Researcher: The target is the FAD assembly factor SdhE: MQDVEIYKKKLMFRAWHRGMKELDLLMGTFAQDELAGLEGDELAQFERLIDSEDNDLLNYFNGKQAVPSALAGTVFERIKAQVFTPDKYGKNL

The starting nanobody, numbered sequentially along its chain, is: EVQLVESGGGLVQTGDSLRLSCAASGSIVIIFYAAWFRQAPGKQRELVARVSRDGDTIYADFAKVRFTISRDTAKQTVYLQMSSLRPEDTAVYYCAVLTESGRYWGQGTQVTVSS

Predicted structure:
């Protein structure tokens, strides 16, 4: 349990610190909202996305290139569509 | 801080068109993504369309043929052109933006499509 929490904290840091502003925002806001609840296969999907090359990944999310099957899945689709999750009190980064 | 105001909703007939507008005002910030979402009664909010800062667009499957998202950067306004409207498009439509200072949502505008 705590080892998973440490692992997720490392993923959270990596999500926000990719060096491309658009990816930082897409990946970081998803991680902030959803990472705590990811388990099993979905957590592995997220890590594969985090490990991917920045320029290619951004092209997949923006629809400029089809996502390869190795990166396809529910997490990819959730990030692609998630940009603006409702919340109770509003959110600022 | 950014404020979003939607307009253009209303009651229309099946087959009609509507153009929704979303005006952003407030602090001068870079908008990296702008999007329209919709929420029908009893359903979860769903993405309709999204446009990036560079103009790249994505659409939900139900919207790909009938809806077009666009933006006018000079006016800081985002549009959703909806055509061939059907009763299942009835929902509250929300504008949202992702900026370096955070995410912002409008209050929503009702679209009702009658048979």
């Amino acid at each position: 349990m705590q080892d998973v929490e440490i692992y997720k904290k490392k993923l959270m840091f990596r999500a926000w610190h990719r060096g491309m502003k658009e990816l930082d925002l897409l990946m970081g806001t998803f991680a902030q909202d959803e990472l705590a609840g990811l388990e099993g296969d979905e957590l592995a999907q997220f890590e594969r996305l985090i490990d991917s090359e920045d320029n290619d990944l951004l092209n997949y999310f923006n629809g400029k290139q089809a996502v390869p099957s190795a990166l396809a899945g529910t997490v990819f689709e959730r990030i692609k569509a998630q940009v603006f999750t409702p919340d109770k009190y509003g959110k600022n980064l | 801080e950014v404020q979003l105001v939607e307009s253009g909703g209303g009651l229309v007939q099946t087959g009609d068109s509507l153009r929704l507008s979303c005006a952003a005002s407030g602090s001068i910030v870079i908008i990296f993504y702008a999007a329209w979402f919709r929420q029908a009664p009893g359903k979860q909010r769903e993405l309709v369309a999204r446009v990036s800062r560079d103009g790249d667009t994505i659409y939900a499957d139900f919207a790909k043929v009938r809806f077009t998202i666009s933006r006018d950067t000079a006016k800081q306004t985002v549009y959703l052109q909806m055509s061939s409207l059907r009763p299942e498009d009835t929902a509250v439509y929300y504008c949202a933006v992702l900026t370096e200072s955070g995410r912002y949502w409008g209050q929503g505008t009702q679209v009702t499509v009658s048979s």

Modeller: Every structure and binding change here is computed from a model of the interface, and none is measured.

Researcher: What does the binder mutant R53→L/S101→E/R103→H do?

Modeller: Binder R103 in CDR3 starts with a salt bridge to target D33, R53 in CDR2 grazes target E22, and S101 has no steady partner. Predicted binding is greatly reduced, with no reliable pose. Removing two positive charges while adding a negative one may suit those acidic residues poorly. The starting design remains the incumbent, the best so far.

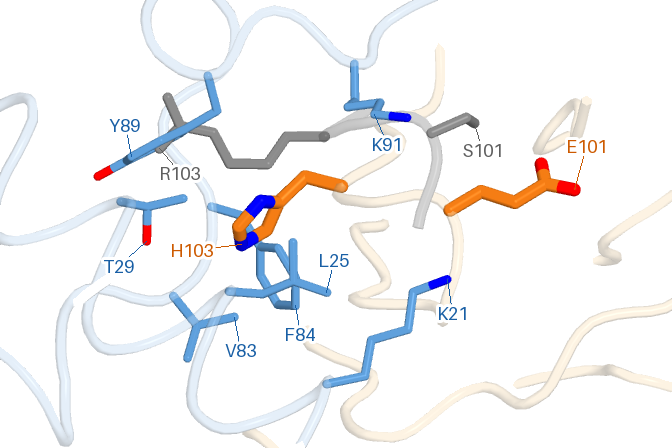
R103→H and S101→E near target L25, T29 and F84, with old side chains gray, new ones orange and target residues blue. The close-ups each come from a single predicted structure, whose polar contacts are dashed; only those that persist from model to model count as bonds in the text.

Researcher: What about Y33→W/S52→A/D56→S?

Modeller: Y33 in CDR1 lies against target E22, L26 and F84 and hydrogen-bonds to N62. In CDR2, S52 brushes target N62 and D56 forms a salt bridge with target K64. The swaps are expected to reduce affinity, and the pose is uncertain. The bulkier ring or the loss of polar partners could be responsible.

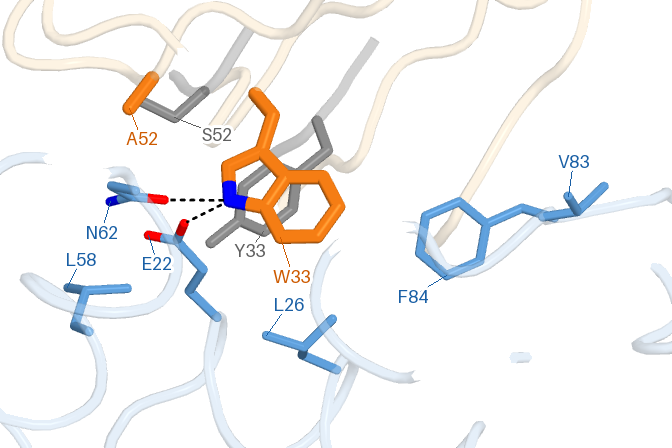
Y33→W and S52→A beside target E22, L26, N62 and F84.

Researcher: And S101→R/R103→Y/Y104→W, all in CDR3?

Modeller: S101 has no lasting contact, R103 pairs with target D33, and Y104 just reaches target N92. Predicted binding is greatly improved, and this mutant becomes the incumbent.

The pose shifts. Y103 sits against target T29, Q82, K88 and Y89, hydrogen-bonds to T29, and makes a backbone-to-backbone hydrogen bond with target G90. R101 and W104 touch the target only lightly. In the framework, F37 gains target P86 and Y89, while L47 trades target A81 for F84. Binder Y33 loses target E22, and R50 loses its hydrogen bond to the target's F61 backbone. Tyrosine's ring and hydroxyl plausibly suit this partly polar patch, though no swap is tested alone.

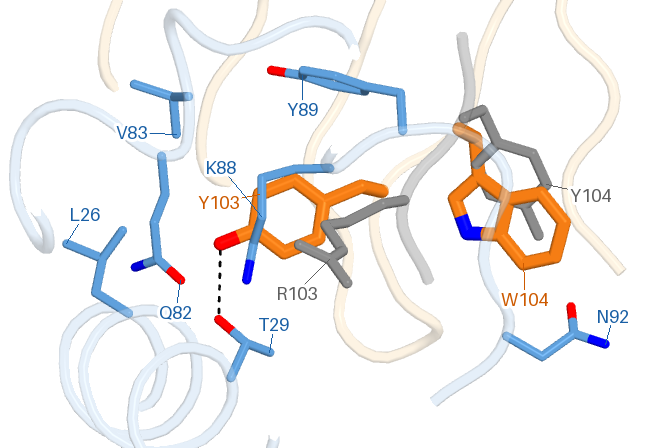
R103→Y and Y104→W among target T29, Q82, K88, Y89 and N92.

Researcher: From there, how does S52→E/I58→N/R101→K fare?

Modeller: I58 in CDR2 rests on target F84, while S52 and R101 skim target N62 and L93, respectively. This combination is expected to reduce affinity sharply. No dependable pose emerges, but asparagine may cover the phenyl ring less well, and glutamate may crowd the space around position 52.

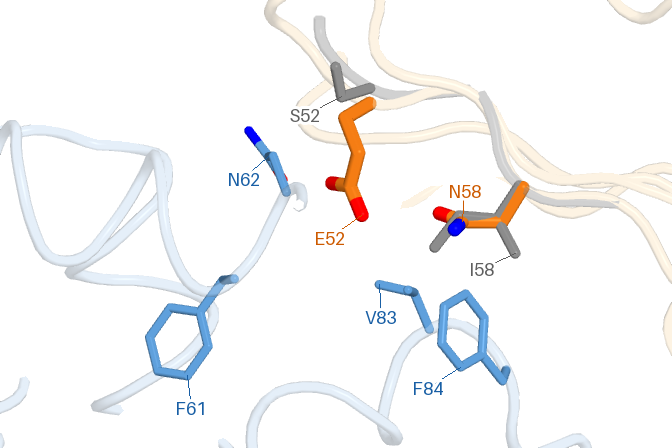
S52→E and I58→N overlaid on the incumbent's pose, near target N62 and F84.

Researcher: What happens with R53→K/W104→Y?

Modeller: In the incumbent, R53 forms a salt bridge with target E22, and W104 lightly touches target Y89, G90 and N92. Predicted binding is greatly reduced. K53 keeps the bridge, Y104 grazes only target Y89, and neighbouring Y103 loses target Q82. Tryptophan may help position CDR3, but these modest contact changes do not fully explain so large a drop.

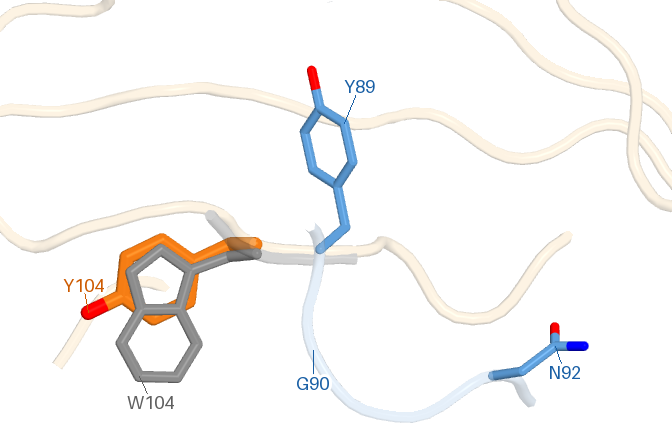
W104→Y beside target Y89, G90 and N92.

Researcher: How about I58→E/Y103→Q?

Modeller: I58 leans on target F84, and Y103 is nestled among target T29, Q82, K88 and Y89. A large reduction in affinity is expected, and the binder cannot be placed reliably. Glutamine can hydrogen-bond but lacks tyrosine's broad, flat surface, which may matter here. This mutant alone cannot separate the two swaps.

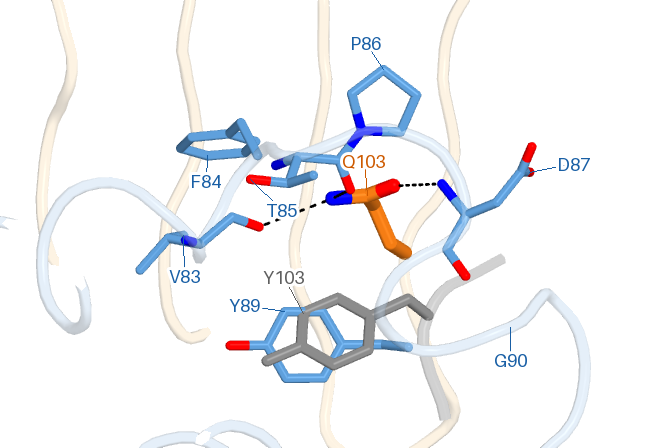
Y103→Q near target V83, F84, Y89 and G90.

Researcher: What comes of F32→W/A96→Y/E100→L?

Modeller: F32 in CDR1 lies along target K21, E22 and L25. In CDR3, A96 meets target Y89, and E100 brushes target L25 and L93. Predicted binding is much reduced, leaving the pose unresolved. Crowding is a reasonable guess, since both new rings need more room than the side chains they replace.

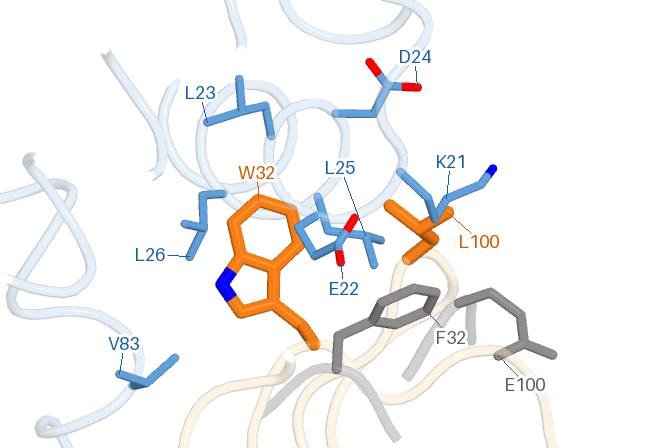
F32→W and E100→L laid onto the incumbent's pose, near target K21, E22 and L25.

Researcher: And S52→P/R53→Y/I58→N, within CDR2?

Modeller: S52 is at the edge of target N62, R53 pairs with target E22, and I58 contacts target F84. These swaps are expected to reduce affinity greatly, and no trustworthy pose results. Tyrosine cannot replace the arginine's charge, proline may distort the loop, and asparagine offers less nonpolar surface.

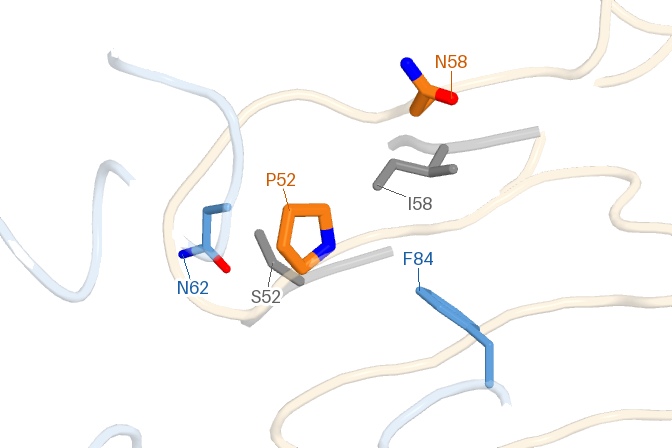
I58→N and S52→P beside target N62 and F84.

Researcher: What does R50→K/S52→T/D56→S give?

Modeller: R50 in CDR2 lies across target V83 and F84. D56 contacts target N62 and bridges to K64, with binder S52 also close to N62. Predicted binding falls steeply, and the new contacts are uncertain. Serine cannot keep the salt bridge, and lysine preserves arginine's charge without its flat end, so either could contribute.

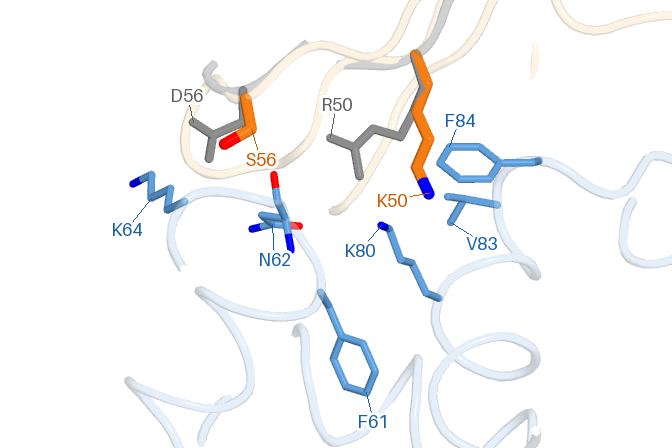
R50→K and D56→S superimposed on the incumbent's pose, near target N62, K64, V83 and F84.

Researcher: What about F32→Y/I58→E?

Modeller: F32 rests against target K21, E22 and L25, and I58 against target F84. The pair is expected to enhance affinity, and both swaps carry forward into the new incumbent.

Y32 keeps the same partners. E58 still touches target F84 and adds a salt bridge to target K80. That charge pairing is a likely source of the gain, although the added hydroxyl at 32 may also help. Since glutamate is accommodated here, the earlier loss with I58→E/Y103→Q more probably reflects the glutamine.

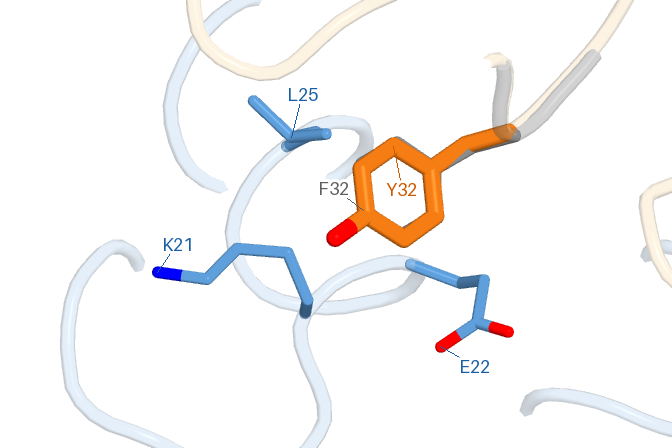
F32→Y alongside target K21, E22 and L25.

Researcher: How does Y33→G/Y103→I compare with that?

Modeller: Y33 contacts target L26 and V83 and hydrogen-bonds to N62, while Y103 has its hydrogen bonds to target T29 and G90. Predicted binding is greatly reduced, with no settled pose. Both rings and both hydroxyls disappear, probably weakening two parts of the interface at once.

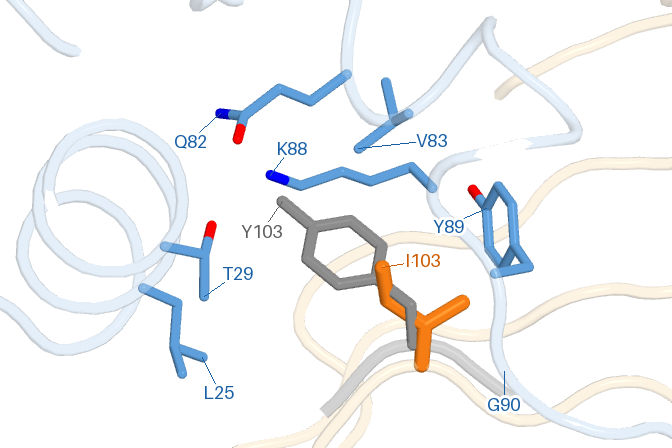
Y103→I overlaid on the incumbent's pose, among target T29, Q82, K88 and Y89.

Researcher: And Y33→G/S52→T?

Modeller: Both original residues meet target N62, Y33 through a hydrogen bond and S52 only marginally. Affinity is again expected to drop sharply, and the placement is unclear even with Y103 retained. Glycine probably leaves a gap over target L26 and V83 and loosens CDR1, though threonine may share the blame.

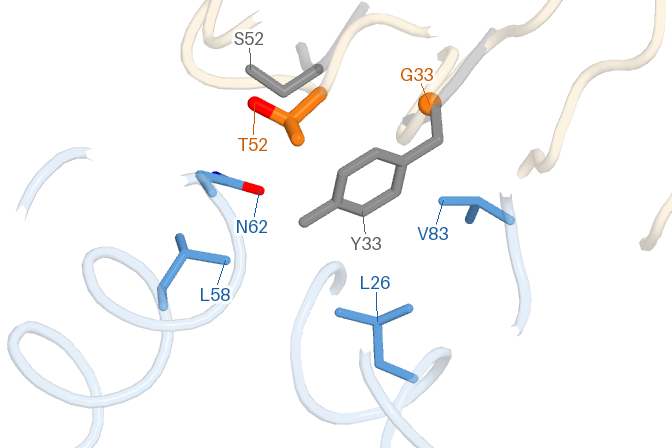
Y33→G and S52→T laid onto the incumbent's pose, near target L26, L58, N62 and V83.

Researcher: What is the effect of R50→M/W104→M?

Modeller: R50 covers target V83 and F84, and W104 skims target Y89 and G90. Predicted binding is strongly reduced, without a reliable structure to interpret. Methionine is nonpolar but flexible, and may be a poor substitute for the planar groups of arginine and tryptophan.

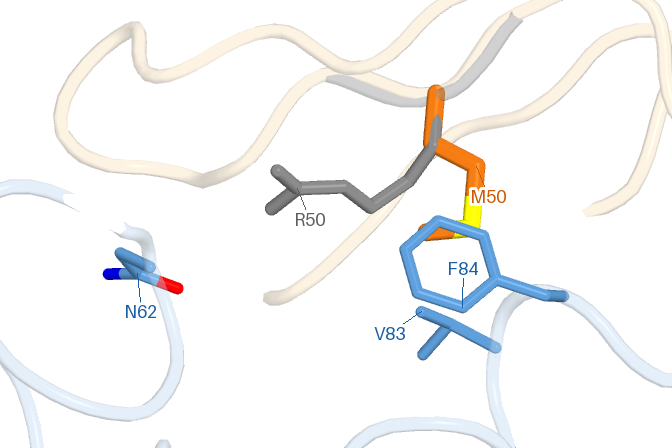
R50→M superimposed on the incumbent's pose, beside target N62, V83 and F84.

Researcher: How does Y32→D/A35→L/R50→T do?

Modeller: Y32 lines target K21, E22 and L25, A35 in CDR1 just reaches target V83 and Y89, and R50 lies on target V83 and F84. The mutant is expected to reduce affinity greatly, and its pose is undetermined. Aspartate may repel target E22, leucine may be too large, and threonine may be too short.

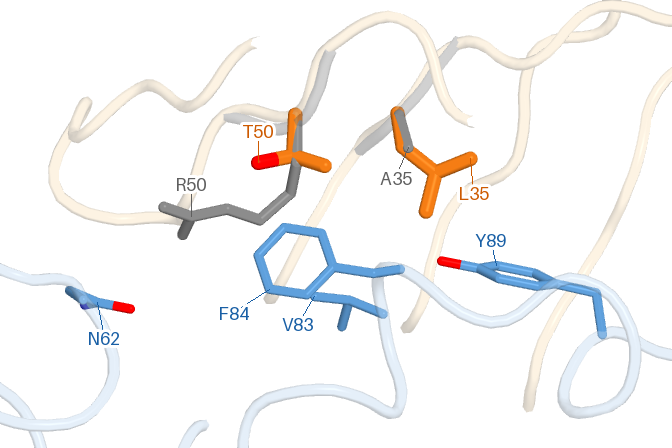
R50→T and A35→L overlaid on the incumbent's pose, near target V83, F84 and Y89.

Researcher: What about I28→T/V29→I/Y103→Q?

Modeller: Binder I28 and V29 in CDR1 have no consistent target contact, whereas Y103 engages target T29, Q82, K88, Y89 and G90. Predicted binding is far lower, with no convincing pose. Losing the tyrosine is the simplest explanation, although the other swaps could alter the shape of CDR1.

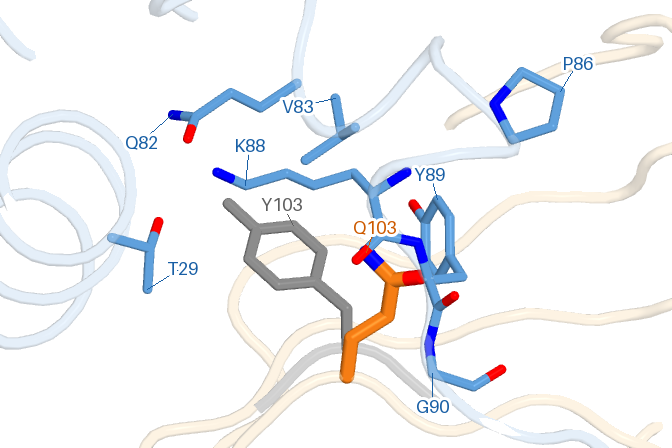
Y103→Q laid onto the incumbent's pose, among target T29, Q82, K88 and Y89.

Researcher: And D54→E/E58→H/Y103→H?

Modeller: D54 in CDR2 grazes target K64, E58 pairs with target K80, and Y103 spans the patch from target T29 to Y89. A large reduction in binding is predicted, and the new contacts cannot be assigned. Histidine lacks the negative charge at 58, and at 103 its smaller ring may fall short of tyrosine's partners.

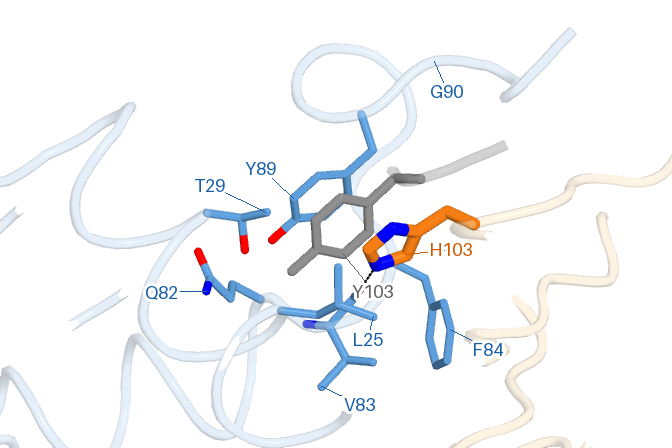
Y103→H near target T29, Q82, Y89 and G90.

Researcher: What happens with E58→I/Y103→Q/W104→Y?

Modeller: E58 bridges to target K80, Y103 hydrogen-bonds to target T29 and G90, and W104 brushes target Y89 and G90. Predicted binding is greatly reduced.

The pose shifts: I58 meets target N62 and K80, Q103 lies on target F84, and Y104 has no steady partner. Binder F37 gives up target P86 and Y89 for V83, while L47 regains target A81 and R50 its bond to the target's F61 backbone. This partly restores the starting arrangement, suggesting that Y103 and W104 help hold the incumbent's pose.

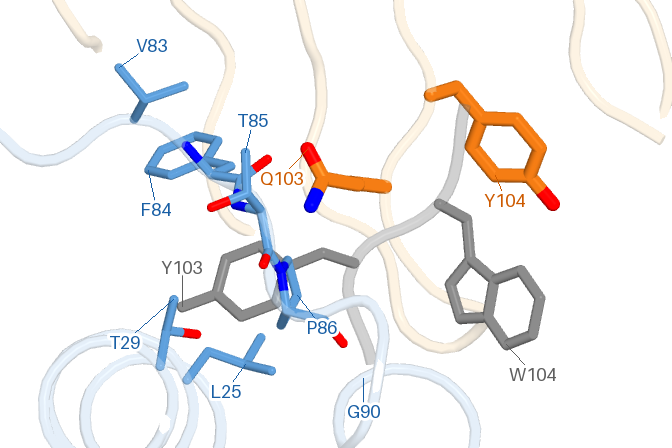
Y103→Q and W104→Y near target T29, F84, P86 and G90.

Researcher: Which design is best overall?

Modeller: The incumbent carrying F32→Y/I58→E/S101→R/R103→Y/Y104→W has greatly improved predicted binding over the start, and a confidently modelled interface. Its sequence is: EVQLVESGGGLVQTGDSLRLSCAASGSIVIIYYAAWFRQAPGKQRELVARVSRDGDTEYADFAKVRFTISRDTAKQTVYLQMSSLRPEDTAVYYCAVLTERGYWWGQGTQVTVSS

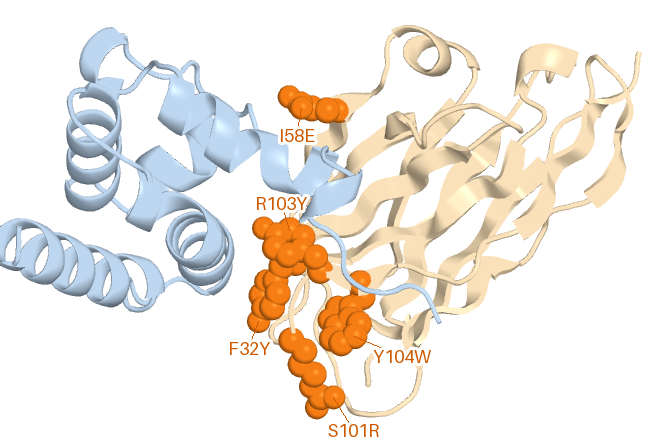
The final complex, with the target pale blue, the binder pale orange and side chains that differ from the start as orange spheres.

Researcher: What does this target want from a binder?

Modeller: The predictions favor tyrosine at binder position 103, hydrogen-bonding to target T29 and lying against Q82, K88 and Y89, with tryptophan beside it at 104. In CDR1 they favor tyrosines at 32 and 33, covering the target's K21 to L26 stretch and reaching N62. Framework F37, L47 and W105 supply nonpolar surface for target F84, P86 and Y89, helped by binder R50 and a small A96, while L98 covers target L25. CDR2 adds complementary charges: R53 for target E22, D56 for target K64 and E58 for target K80.

The predictions disfavor mutants with glutamine, histidine or isoleucine at 103, glycine or tryptophan at 33, extra bulk at 35 or 96, replacements for R50 or S52, or loss of those charges. Because every mutant combines swaps, each preference at a single position remains an inference.